The starting design is a nanobody, modelled against a bacterial DUF433 domain-containing protein. Its CDR2 lies against a helix and the adjoining loop, while CDR1 and CDR3 reach a neighbouring patch.

Target: MKVTDWKERISIDPNVCHGKPCIKGTRIWVSLIVDNLAFGSSEEEIFEAYPSLTREDIRAALAYAAEMARERYVDIPIKQTA

Starting nanobody: QVQLVESGGGLVQAGGSLRLSCAASRSDVIFYSMGWYRQAPGKQRELVADIIGLKRTNYADSVKGRFTIARDNAKNTAYLQMNSLKPEDTAVYYCNAILADDGGKRLWGQGTQVTVSS

Co-folded model of the target and the binder:
């Protein structure tokens, strides 16, 4: 099983979901999943609301988001804690 | 084809409350967001409140603290609780939703009148 490789579960094709990242086979936007998690939805609540999703799909969405956050010439964190 | 069915409008005195409902005509569709816009005579349509996914809410500054949006995903229904109503809240309120599975297609309800008398 290749659940740890988000590329196997996420489409970024311009002809699918209007080029927005989505879970393959579902057309559910990655941003919808990340928004739900960021605003306090549990995985159980997400599965109940979007039954086509699996735990592996959630992990793929998070892995995608982490990769996008890791891109870094633009995100030069300034010492915000100081 | 999916339609949005609005209810709950009417006439109310200032300081009163109303609860708007917006239900999808089918339960098997997935919405990215649901919410309300309003339009008063001679004014542009403006966002009142929306909910993205299950819990992410946004409100117009003019209604913060008075209006609450919530969503029942099992029924594909959104609710707008409107408290402490003011005459300036008088408008036609339009339900709006964005489909998650059809390129983000935006749907509009037919609108429901809310009139707040002083």
């Amino acid at each position: 099983m290749k659940v740890t490789d988000w590329k196997e579960r996420i489409s970024i094709d311009p002809n699918v979901c209007h080029g927005k990242p989505c879970i393959k086979g579902t057309r559910i936007w990655v941003s919808l999943i990340v928004d739900n998690l960021a605003f306090g939805s549990s995985e159980e609540e997400i599965f109940e609301a979007y039954p086509s999703l699996t735990r592996e799909d959630i992990r793929a969405a998070l892995a995608y988001a982490a990769e996008m956050a890791r891109e870094r010439y633009v995100d030069i964190p300034i010492k915000q804690t100081a | 084809q999916v339609q949005l069915v609005e209810s709950g409008g009417g006439l109310v005195q200032a300081g009163g409350s109303l609860r708007l409902s917006c239900a999808a005509s089918r339960s098997d569709v997935i919405f990215y967001s649901m919410g309300w816009y309003r339009q008063a005579p001679g004014k542009q349509r403006e966002l009142v409140a929306d909910i993205i996914g299950l819990k992410r809410t946004n409100y117009a500054d003019s209604v913060k603290g008075r209006f609450t949006i919530a969503r029942d995903n099992a029924k594909n229904t959104a609710y707008l609780q409107m408290n402490s109503l003011k005459p300036e809240d008088t408008a036609v309120y339009y339900c709006n939703a964005i489909l998650a599975d059809d390129g983000g297609k935006r749907l509009w309800g037919q609108g429901t009148q809310v009139t707040v008398s002083s």

Numbering runs sequentially along each chain, not by an antibody scheme. Every structure and outcome here is a model's prediction, untested by experiment.

The binder's I30 rests on the target's I28 and Y50, and its Y32 on W29 and L32. In CDR2, the binder's L54 nestles against N36, while K55 and R56 form salt bridges with the target's E45 and D35. Every replacement below is made in the binder, on the best design so far.

Q: G53 grazes the target's L32, N36 and Y50, I98 grazes W29, and G103 grazes H18 and W29. What would you anticipate from G53->D, I98->L and G103->D together?

A: A predicted decline, with no reliable pose. An aspartate at 53 may be unwelcome near the target's acidic D35, but this mutant cannot separate the replacements.

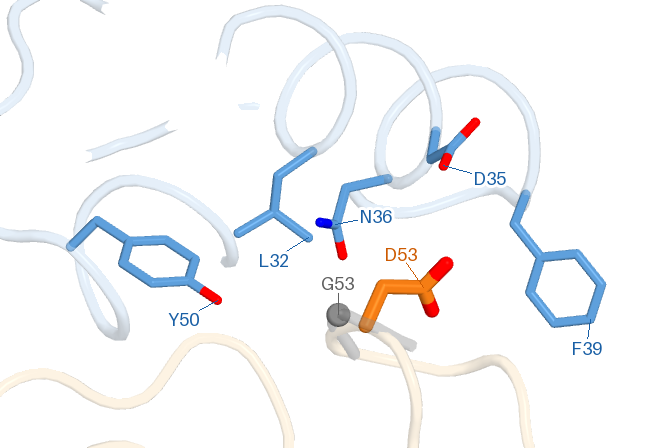
G53->D near the target's L32, D35, N36, F39 and Y50, with the old side chain gray, the new one orange and target residues blue. These views use one predicted model apiece and draw its polar contacts as dashes; only those that persist from model to model count as bonds in the text.

Q: I30 touches the target's I28 and Y50, G53 skims N36, and R56 pairs with D35 and leans on F39. How do I30->M, G53->Q and R56->D change affinity?

A: They probably lower it sharply, and the model finds no convincing pose. Charge reversal opposite D35 and crowding at 53 are both plausible causes.

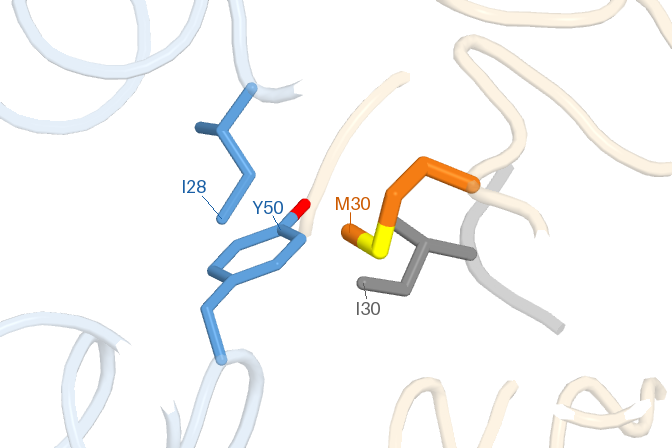
I30->M beside the target's I28 and Y50.

Q: G103 only brushes the target's H18 and W29. Claim: G103->D alone makes a better binder. Agree or disagree?

A: Disagree; predicted binding is about equal. The aspartate settles against H18 to no evident benefit, so it is unlikely to explain the first mutant's decline by itself.

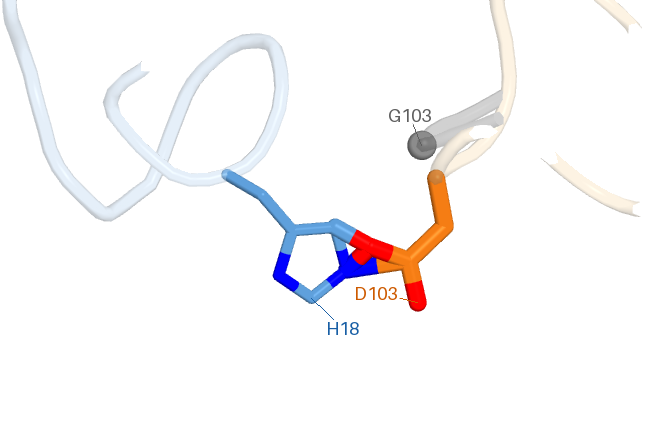
G103->D beside the target's H18.

Q: G53 lies close to the target's L32, N36 and Y50. If we introduce G53->T, should we expect improvement?

A: No, expect a steep decline, with no trustworthy pose. The space probably cannot take a branched side chain.

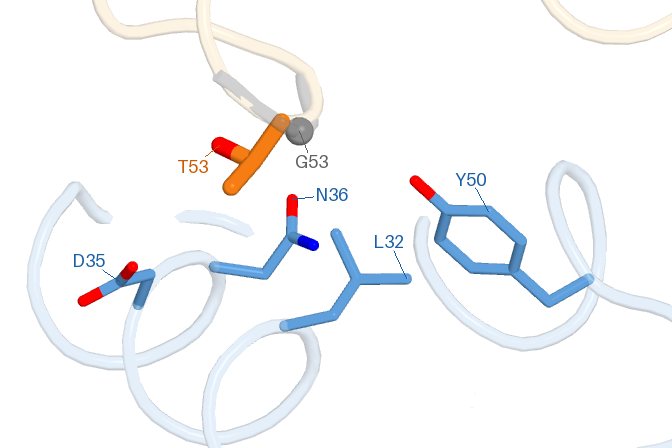
G53->T among the target's L32, D35, N36 and Y50.

Q: D101 lies against the target's R27. Would D101->N leave the binder binding any differently?

A: Essentially no differently, the model predicts. Asparagine only skims T26 and R27, and the binder's L54 picks up Y50. The negative charge seems dispensable.

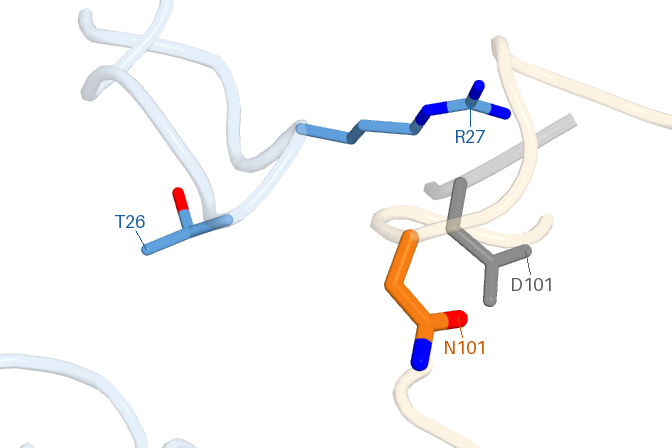
D101->N near the target's T26 and R27.

Q: G53 brushes the target's L32, N36 and Y50, A100 brushes R27 and W29, and D101 touches R27. What would you anticipate from G53->A, A100->I and D101->S?

A: A predicted improvement, making this the best design so far. A53 fits against D35 and N36, I100 covers I28, W29 and L32, and S101 has no lasting contact. The binder's Y32 also reaches S31. Filling small gaps with nonpolar groups probably helps, though no single replacement can be credited. All three carry forward.

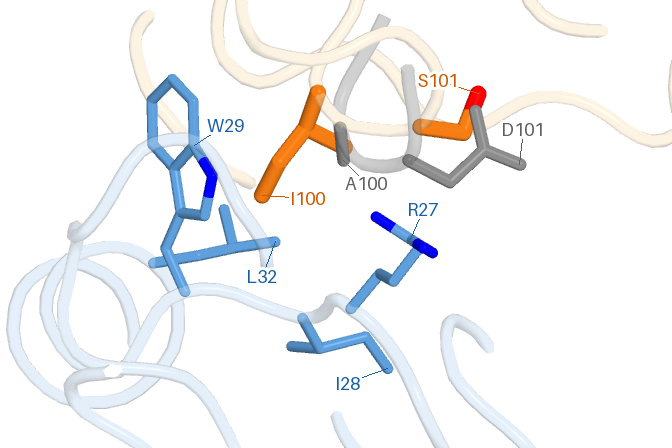
A100->I and D101->S by the target's R27, I28, W29 and L32.

Q: I30 sits on the target's I28 and Y50, R56 engages D35 and F39, and G104 grazes W29. How do I30->F, R56->Y and G104->I change affinity?

A: They probably lower it greatly. F30 keeps the same partners, and I104 reaches H18, K20 and W29. But Y56 has no salt bridge, and the binder's K55 loses its hydrogen bond to the G40 backbone. Those polar losses may outweigh the added packing.

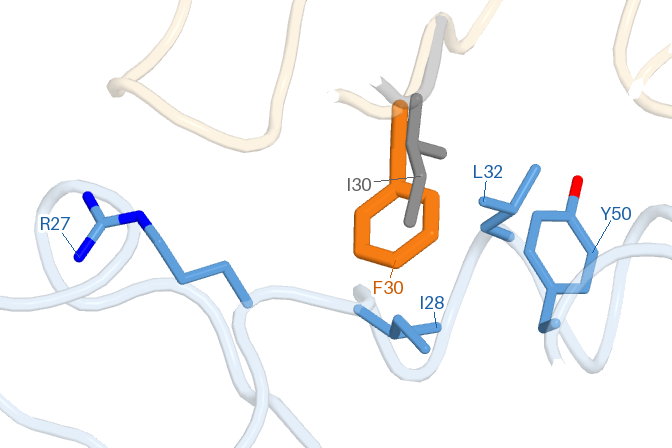
I30->F with the target's R27, I28, L32 and Y50.

Q: L54 touches the target's N36, E45 and A49, while I98 skims W29 and G103 skims H18 and W29. Claim: L54->F, I98->L and G103->L together improve binding. Agree or disagree?

A: Disagree; predicted binding is worse. F54 additionally reaches S41, I46 and Y50, L98 still only skims W29, and L103 meets H18. The binder's I100 leaves I28. Wider contact need not mean better fit.

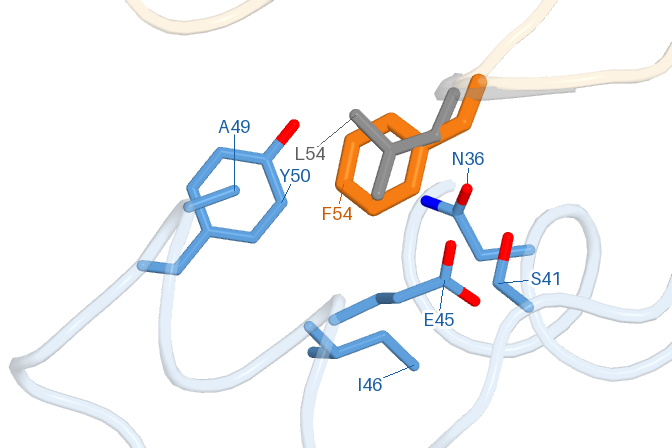
L54->F among the target's N36, S41, E45, I46, A49 and Y50.

Q: Y32 covers the target's W29, S31 and L32 and hydrogen-bonds to D35, R56 pairs with D35, and G103 lies near H18. Should we expect improvement from Y32->K, R56->K and G103->K?

A: No, expect a decline. K32 keeps only W29, K56 keeps only F39, and K103 touches H18. Both polar links to D35 vanish, suggesting that positive charge cannot substitute for the right shape and reach.

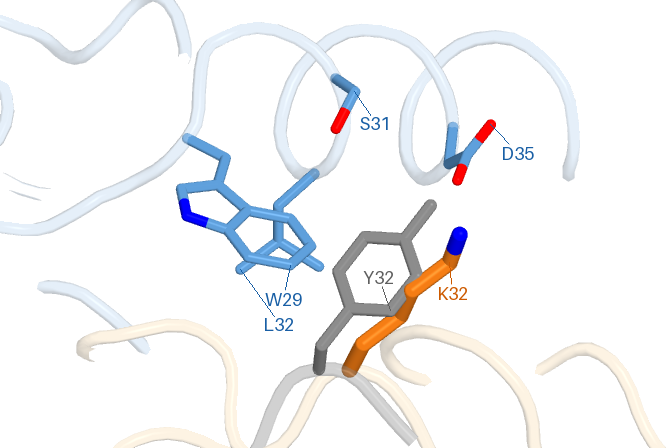
Y32->K by the target's W29, S31, L32 and D35.

Q: L54 touches the target's N36, E45 and A49, and its backbone hydrogen-bonds to N36. Would L54->F alone make any difference?

A: Yes, much weaker predicted binding. The hydrogen bond survives and the ring again adds S41, I46 and Y50. The contacts do not explain the loss, though the ring may be too bulky.

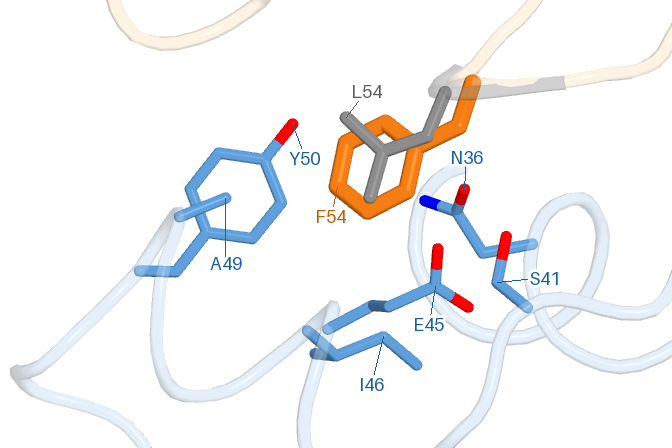
L54->F alone, with the target's N36, S41, E45, I46, A49 and Y50.

Q: Y32 spans the target's W29, S31, L32 and D35, L54 rests on N36, E45 and A49, and G103 brushes H18. What would you anticipate from Y32->L, L54->T and G103->R?

A: A large predicted decline, without a dependable pose. Leucine lacks tyrosine's hydroxyl, and threonine may underfill the site at 54, but their effects cannot be separated.

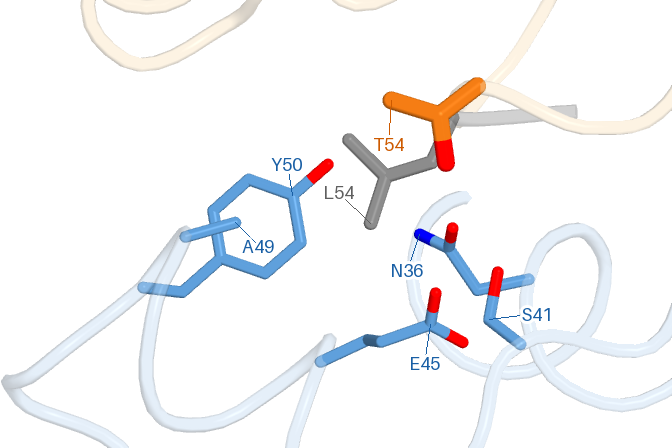
L54->T, laid onto the earlier design's pose, with the target's N36, S41, E45, A49 and Y50.

Q: L54 is set against the target's N36, E45 and A49. How does L54->W change affinity?

A: It probably lowers it severely, and no credible pose emerges. Together with phenylalanine, this suggests that the site has too little room for an aromatic ring.

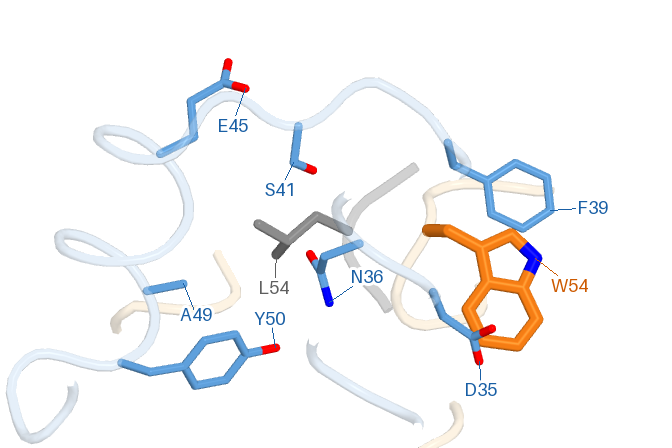
L54->W amid the target's D35, N36, F39, S41, E45, A49 and Y50.

Q: L54 meets the target's N36, E45 and A49, I100 covers I28, W29 and L32, and G103 skims H18. Claim: L54->F, I100->N and G103->N improve binding. Agree or disagree?

A: Disagree; predicted binding is far worse. F54 spreads as before and N103 touches H18. N100 hydrogen-bonds with R27 and W29 but gives up I28 and L32. Since L54->F alone costs heavily, the asparagines' share is unclear.

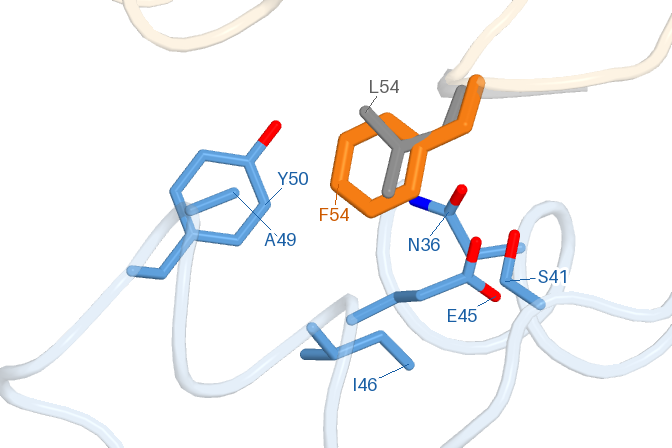
L54->F surrounded by the target's N36, S41, E45, I46, A49 and Y50.

Q: G103 makes only glancing contact with the target's H18 and W29. Should we expect G103->L alone to help?

A: No, expect a decline. L103 lies against H18 and hydrogen-bonds to it through the backbone, so the contacts offer no explanation. Perhaps this spot tolerates polar aspartate better than oily leucine.

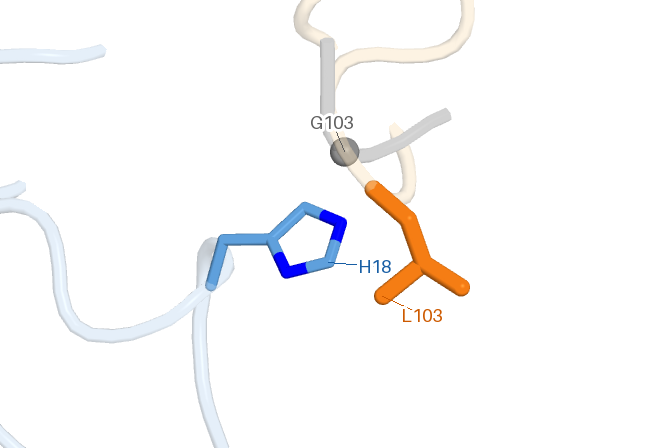
G103->L next to the target's H18.

Q: I98 just brushes the target's W29. Would I98->L alone make any difference?

A: Yes, stronger predicted binding, and it carries forward into a new best design so far. L98 now rests on W29, and the binder's Y32 gains hydrogen bonds to S31, although I100 lets go of I28 and L32. Moving the branch one carbon outward probably suits the indole ring. In the earlier combinations, other replacements apparently masked this benefit.

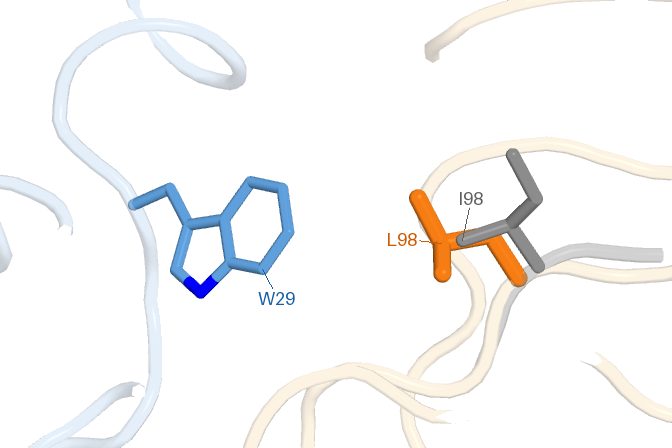
I98->L beside the target's W29.

Q: I100 now rests only on the target's W29. What would you anticipate from I100->M?

A: Essentially no predicted change. Methionine keeps W29 and regains I28 and L32, suggesting that either hydrophobic side chain serves. Isoleucine stays.

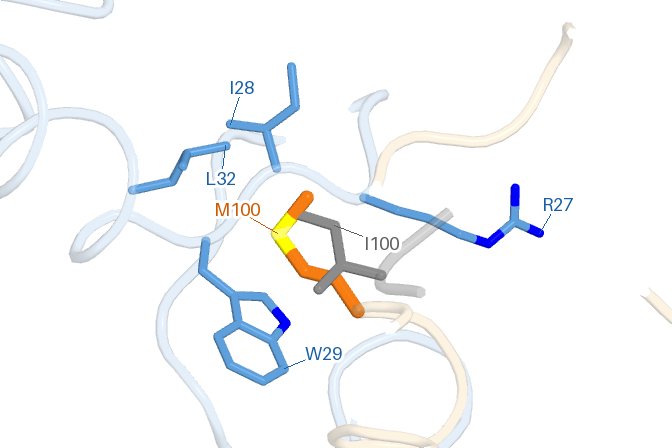
I100->M with the target's R27, I28, W29 and L32.

Q: T57 and K105 have no lasting target contact, and G103's backbone now hydrogen-bonds to the target's H18. How do T57->K, G103->D and K105->R change affinity?

A: They probably leave it unchanged. D103 keeps that bond and leans on H18, while K57 and R105 stay unengaged, which likely explains the lack of effect.

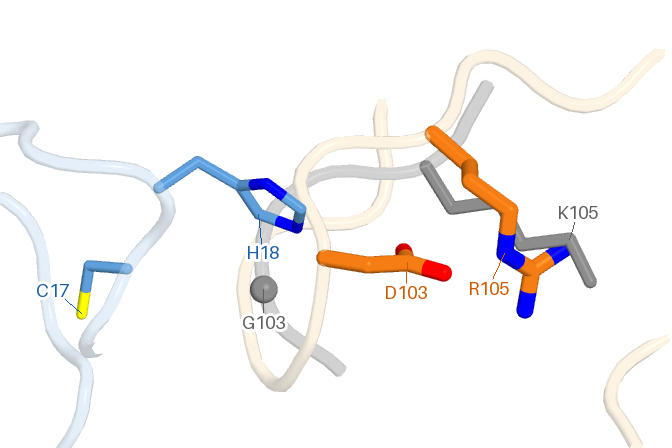
G103->D and K105->R, with the target's C17 and H18.

The best design overall carries G53->A, I98->L, A100->I and D101->S. It is predicted to bind far better than the start, with moderate confidence in the modelled interface.

Final nanobody: QVQLVESGGGLVQAGGSLRLSCAASRSDVIFYSMGWYRQAPGKQRELVADIIALKRTNYADSVKGRFTIARDNAKNTAYLQMNSLKPEDTAVYYCNALLISDGGKRLWGQGTQVTVSS

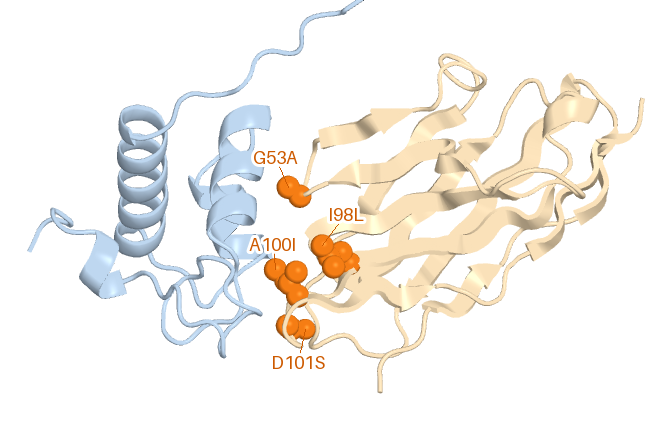
The whole final complex, with the target pale blue, the binder pale orange and side chains that differ from the start as orange spheres.

Against this target, the predictions favor a closely fitted CDR2: tiny alanine at 53 against the target's D35 and N36, leucine at 54 against N36, A49 and Y50, and K55 and R56 paired with the target's E45 and D35. In CDR1, they favor keeping I30 on the target's I28 and Y50, and Y32, which covers W29 and L32 while hydrogen-bonding to S31 and D35. The target's W29 is best met by leucine at 98, with isoleucine or methionine at 100. Position 101 needs no charge, and 103 does equally well with glycine or aspartate.

The predictions argue against threonine and probably larger residues at 53, aromatic rings at 54, and leucine at 103. Replacing Y32 or R56 also looks risky, though that evidence comes only from combined replacements. Throughout, a snug fit appears to matter more than touching additional target residues.